The target is Tubulin-specific chaperone A.

Target sequence: MSTPSSTPASQSTNTQTPLQIAEAKMKAAGSKQLEIRYRNWVLAQPKLNEVRQDMKDIYEHMRPLITKYNKAVDEKDEAIAKEAGKEIYHLELHLDHLNQLVNESIPEQNWKEEYDADQEILNAFEEMSALKESST

Starting nanobody, numbered sequentially along the chain: EVQLQASGGGLVQAGGSLRLSCAASRSIFNALGSGWYRQAPGKQRELVASILFTGRTNYPDSVKGRFAISRDNAENTVYLQMNSLKPEDTAVYYCNTRYGFDEEFWGQGTQVTVSS

Modelled complex:
């Protein structure tokens, strides 16, 4: 069976090999996936702004408590560790509630974007695998 | 950027078990909490397990009693033990860890496929 003459891609001045193109697609898909997840977690709908501010305030409050807890544990100060741990625990319960509100409010189009980005990564992986097998 | 290395995915028969691992650098391990998420084709990404700084865990009803998150501070690793697997558990699984409100780090996804 005769093979047709290969016709250069529409970018005939491009010197990249097919494998190099597939590797670039994999890197771009990975970066896009991270950006979409950041958007879903940080840039979600404006109606969530109050919830996000409450969550931010809780995280900012938890960090010095975690530092205090860790120092108390290192110094074997059980009373301070117990008090800090109790405060952290109650803040974690509040976060659980706020996380539920965020998860219930993220619109369907954001999940489609995450699905599509994951599919780009899988497709790029399949392309790279096929090109590597054909070159052996 | 901070390394999270997720591993342990694969193909398994329904009713089987699988253990996923997520190794992190010490700088972000067990900061504010860690979690496992999954996303199946055409569906929303969902949390399947979380573990917080105090060790508290949370699971949605769809996996409660079957999945267990744990951590090993000495190895800087978070695990997801998945038991009694069903075909509907088929998805790409992702781990994350949270260092602050805007400081969340994700691992690469690992495919889990459960055949009937």
């Amino acid at each position: 069976m005769s093979t047709p003459s290969s016709t250069p891609a529409s970018q005939s001045t491009n010197t990249q090999t097919p494998l190099q193109i597939a590797e670039a697609k994999m890197k771009a898909a990975g970066s896009k996936q991270l950006e979409i997840r950041y958007r879903n977690w940080v840039l979600a709908q404006p109606k969530l702004n109050e919830v996000r501010q409450d969550m931010k305030d809780i995280y900012e409050h938890m960090r010095p408590l975690i530092t205090k807890y860790n120092k108390a544990v290192d110094e074997k100060d059980e009373a301070i560790a117990k008090e800090a741990g109790k405060e952290i625990y109650h803040l974690e319960l509040h976060l659980d509630h706020l996380n539920q509100l965020v998860n219930e409010s993220i619109p369907e189009q954001n999940w489609k974007e995450e699905y599509d980005a994951d599919q780009e990564i899988l497709n790029a992986f399949e392309e790279m695998s096929a090109l590597k097998e054909s070159s052996t | 950027e901070v390394q999270l290395q997720a591993s342990g995915g694969g193909l398994v028969q329904a009713g089987g078990s699988l253990r996923l691992s997520c190794a992190a650098s010490r700088s972000i391990f067990n900061a504010l909490g860690s979690g496992w998420y999954r996303q199946a084709p055409g569906k929303q990404r969902e949390l399947v397990a979380s573990i917080l700084f105090t060790g508290r865990t949370n699971y949605p009803d769809s996996v409660k009693g079957r999945f267990a998150i744990s951590r090993d501070n000495a190895e800087n690793t978070v695990y997801l033990q998945m038991n009694s697997l069903k075909p509907e558990d088929t998805a790409v699984y992702y781990c994350n860890t949270r260092y602050g409100f805007d400081e969340e780090f994700w691992g690469q996804g690992t495919q889990v496929t459960v055949s009937s």

All structures and outcomes here are computational predictions, with no assay behind them.

## Trial 1: F53S

What does F53S, in the nanobody's CDR2 loop, do?

It is predicted to bind worse. F53 rests against target I66, Y69 and I88, and its backbone hydrogen-bonds to target E92. With serine, no reliable binding arrangement emerges, perhaps because a small polar residue cannot cover this hydrophobic patch. The parent sequence stands.

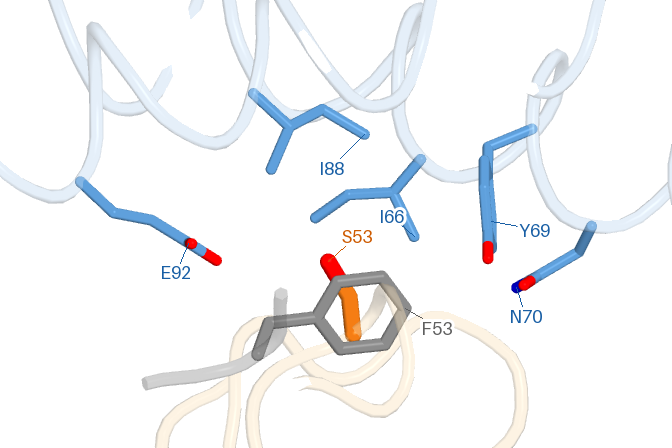
F53S beside target I66, Y69, I88 and E92, with the old side chain gray, the new one orange and target residues blue. The close-ups each come from a single predicted structure, whose polar contacts are dashed; only those that persist from model to model count as bonds in the text.

## Trial 2: F53R and E104Y

How does F53R fare together with E104Y in CDR3?

The pair scores far below the parent sequence and is dropped. E104 has no stable target contact, and the variant cannot be placed confidently. Putting a charge on F53's hydrophobic patch is a plausible cause, though neither swap is isolated.

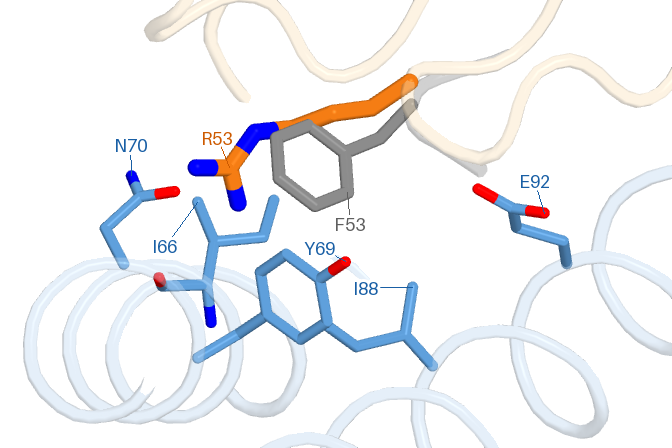
F53R laid onto the earlier pose, near target I66, Y69 and I88.

## Trial 3: L32W

What follows from L32W in CDR1?

The swap is expected to hurt, so leucine stays. L32 lies against target Y59 and M62, whereas the tryptophan variant has no dependable pose. The double ring may be too bulky for this spot.

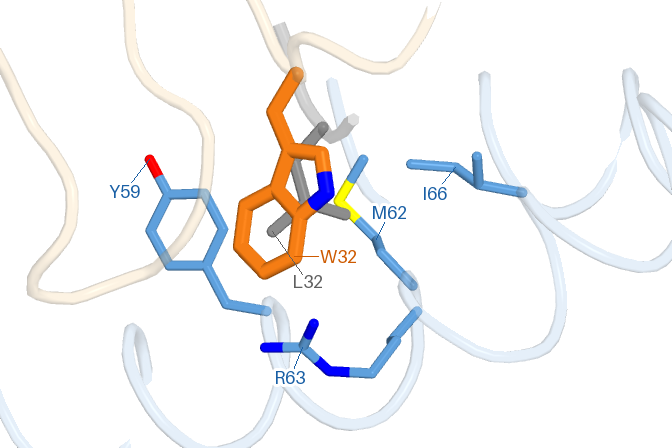
L32W beside target Y59, M62, R63 and I66.

## Trial 4: L52Q

How does L52Q in CDR2 compare?

It outperforms the parent sequence in silico and replaces it. Glutamine keeps leucine's contact with target E92 and adds a hydrogen bond to target D96, while binder L32 gains contact with target I66. An amide probably suits these acidic neighbours better than a hydrocarbon does.

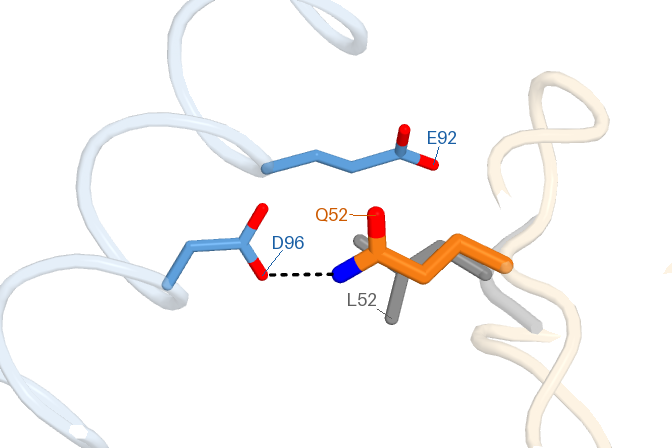
L52Q with target E92 and D96.

## Trial 5: T54N

What happens with T54N in CDR2?

Predicted binding is much worse, and threonine stays. T54 touches target I88 and E92, hydrogen-bonding to the latter through both backbone and side chain. The asparagine variant yields no trustworthy pose. Although polar, asparagine may be unable to mimic threonine's compact pairing of hydroxyl and methyl groups.

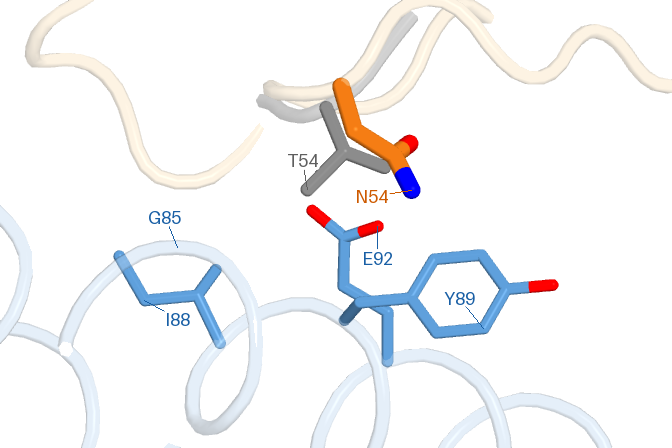
T54N laid onto the earlier pose, near target G85, I88, Y89 and E92.

## Trial 6: F53L

What is the effect of F53L?

It underperforms heavily in silico and is discarded. Leucine is hydrophobic too, yet the variant's placement is uncertain. This suggests that target I66, Y69 and I88 favor phenylalanine's broad, flat ring over hydrophobicity alone.

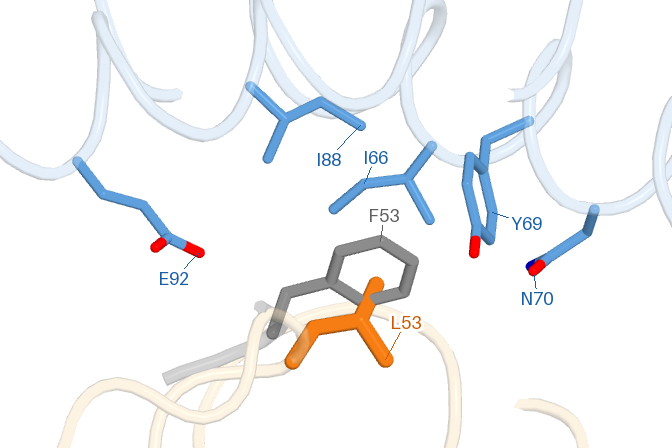
F53L laid onto the earlier pose, facing target I66, Y69 and I88.

## Trial 7: T54Y and Y99A

How do T54Y and the CDR3 swap Y99A fare together?

They score far below the parent sequence, which is retained. There, T54 meets target I88 and E92, and Y99 leans on target R63. The variant has no reliable pose to inspect. Tyrosine may crowd threonine's site and alanine may forfeit the R63 contact, but their shares cannot be separated.

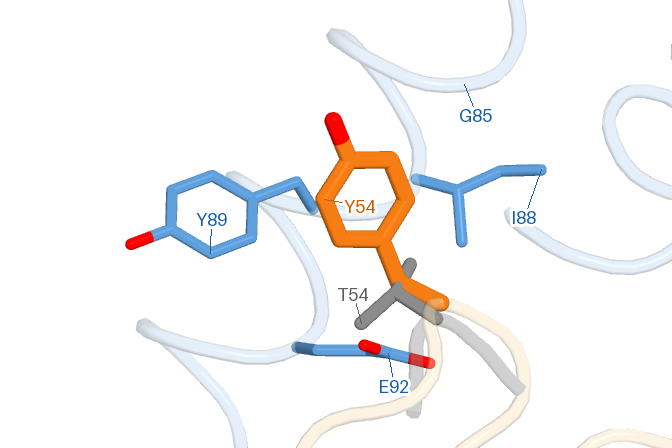
T54Y among target G85, I88, Y89 and E92.

## Trial 8: R26Y

What does R26Y in CDR1 do?

It is predicted to bind better and joins Q52 in the parent sequence. Neither residue at position 26 touches the target consistently. Elsewhere, binder N30 gains a hydrogen bond to target N70, binder P41 meets target Y115, and binder R45 approaches the like-charged target R37. Binder Q52 loses its bond to target D96, and binder Y99 stops packing against target R63. These mixed changes do not clearly explain the gain.

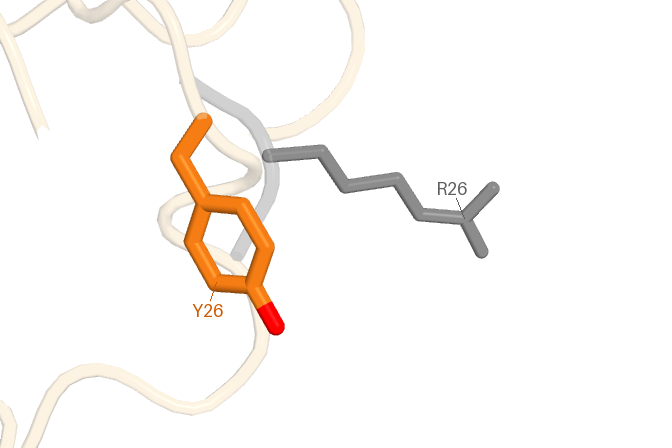
R26Y, with the old binder laid onto the new pose and no target residue near enough to draw.

## Trial 9: R98N

How does R98N in CDR3 compare?

It scores below the parent sequence and is not kept. Arginine both hydrogen-bonds to target Y59 and lies against it, while asparagine keeps only the bond. Binder F101 also loses contact with target M55. Arginine's long chain probably supplies useful packing.

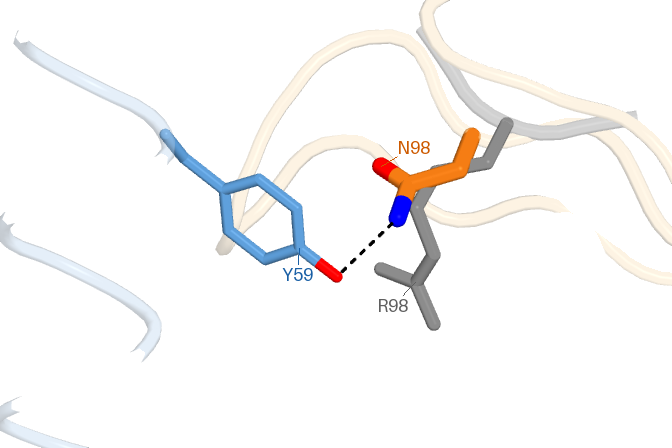
R98N next to target Y59.

## Trial 10: F29S and F101Y

What comes of F29S in CDR1 with F101Y in CDR3?

The pair is expected to help, and both swaps carry forward. Binder position 29 trades packing against target N70 for a backbone hydrogen bond to it. Y101 keeps phenylalanine's contacts with target K56 and Y59 but loses those with R52 and M55.

The pose also shifts. Binder Q52 regains its bond to target D96, framework contacts with target W111 and Y115 disappear, and binder R45 leaves target R37. Added hydrogen bonds and less repulsion may explain the gain, but neither swap can claim it alone.

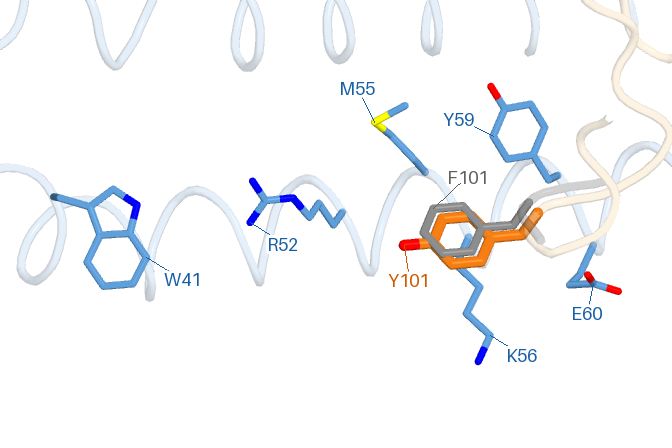
F101Y with target residues including R52, M55, K56 and Y59.

## Trial 11: R56K and R98I

What happens when R56K in CDR2 accompanies R98I?

The variant is predicted to bind much worse, so both arginines stay. Lysine preserves R56's salt bridge to target D96 but loses its packing against target Y89 and L93. Isoleucine only grazes target Y59, where R98 rests. Lost packing at either site could be responsible.

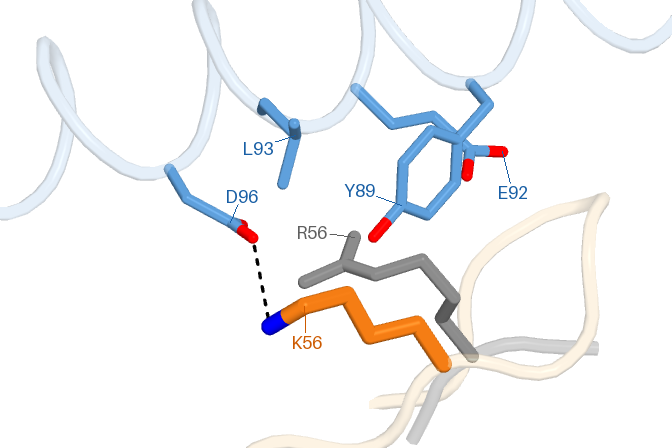
R56K beside target Y89, E92, L93 and D96.

## Trial 12: N30D, L32P, G33S and N58K

How do N30D, L32P and G33S in CDR1 fare alongside N58K in CDR2?

Together they outperform the parent sequence in silico, and all are adopted. D30 keeps the hydrogen bond to target N70, P32 keeps leucine's contacts with target Y59, M62 and I66, and position 33 still has no stable partner. Where N58 only brushes target D96, K58 forms a salt bridge.

Binder R56 adds a salt bridge to target E92, while hydrogen bonds from binder Q52 to target D96 and from binder Y99's backbone to target R63 are lost. Better charge pairing is a plausible explanation, though no swap is tested alone.

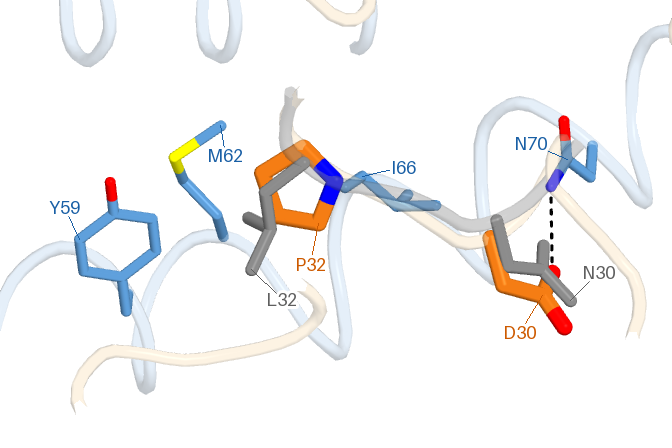
L32P and N30D with target Y59, M62, I66 and N70.

## Trial 13: D30S

What is the effect of D30S?

It scores about level with the parent sequence, which keeps D30. Aspartate's hydrogen bond to target N70 gives way to glancing contact with target I66 and N70, suggesting that this bond contributes little.

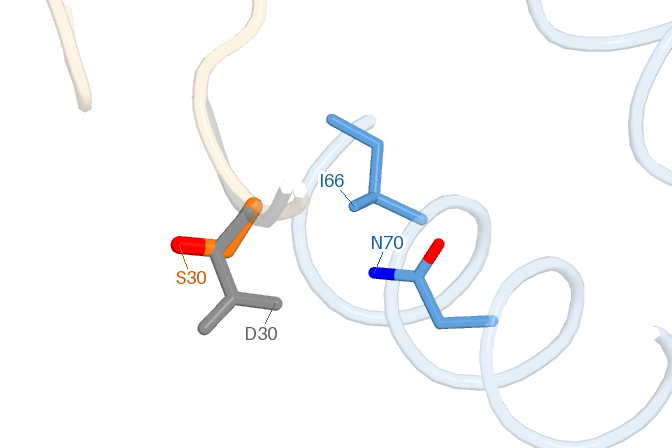
D30S near target I66 and N70.

## Trial 14: P32F and F53L

How does P32F combine with F53L?

The combination is expected to hurt greatly and is dropped. F32 touches the same target residues as proline. L53 still reaches target I66 and Y69 but loses I88 and the backbone bond to E92. Binder T54 also loses target Y89 and its own backbone bond to E92.

Regained contacts, binder Q44 with target W111 and binder Y99 with target R63, apparently do not compensate. Trial 6 makes F53L the likely cause, although P32F may contribute.

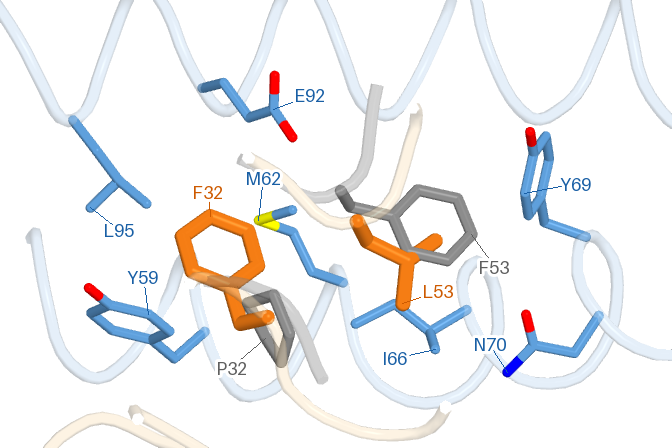
F53L and P32F with target residues including Y59, M62, I66, Y69 and E92.

## Trial 15: S29F and T54S

What do S29F and T54S do together?

They underperform in silico, leaving the parent sequence unchanged. F29 keeps the backbone bond to target N70 and adds packing there. S54 preserves the hydrogen bonds to target E92 but loses packing against target I88, Y89 and E92. Threonine's missing methyl group may account for the decline, though the swaps are not separated.

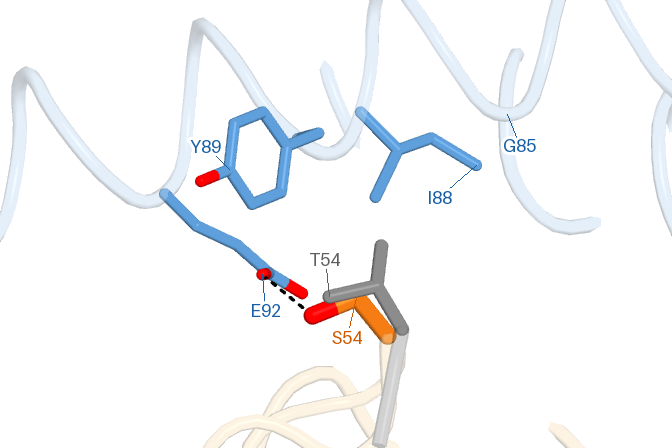
T54S beside target G85, I88, Y89 and E92.

## What the predictions favor

The best design comes from trial 12 and carries R26Y, F29S, N30D, L32P, G33S, L52Q, N58K and F101Y. It is predicted to bind far better than the start, with a confidently modelled interface.

Final sequence: EVQLQASGGGLVQAGGSLRLSCAASYSISDAPSSGWYRQAPGKQRELVASIQFTGRTKYPDSVKGRFAISRDNAENTVYLQMNSLKPEDTAVYYCNTRYGYDEEFWGQGTQVTVSS

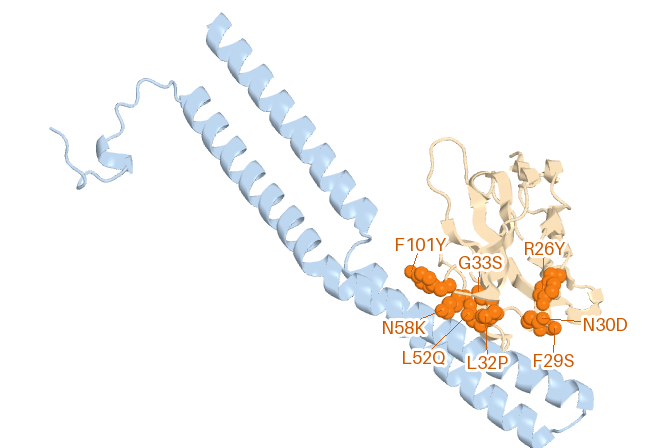
The final complex, with the target pale blue, the binder pale orange and side chains that differ from the start as orange spheres.

Against this helical surface, the predictions favor a binder anchored by CDR2. Phenylalanine at 53 covers target I66, Y69 and I88, while threonine at 54 combines packing with hydrogen bonds to target E92. Around them, polar Q52 and positive R56 and K58 complement target E92 and D96.

Target Y59 is a second focus, met by a compact nonpolar residue at binder position 32, a long arginine at 98 and an aromatic ring at 101, which in the final model also reaches target R52, M55 and K56. Binder E103 pairs with target R63. Binder positions 29 and 30 hydrogen-bond to target N70, though 30 tolerates serine.

The predictions disfavor serine or leucine at binder position 53, asparagine at 54 or 98, and tryptophan at 32. Other replacements of F53, T54, R56 and R98 appear only in combinations, all of which score below their parent sequences. At these anchors, keeping a hydrogen bond or charge seems insufficient when the surrounding packing is lost.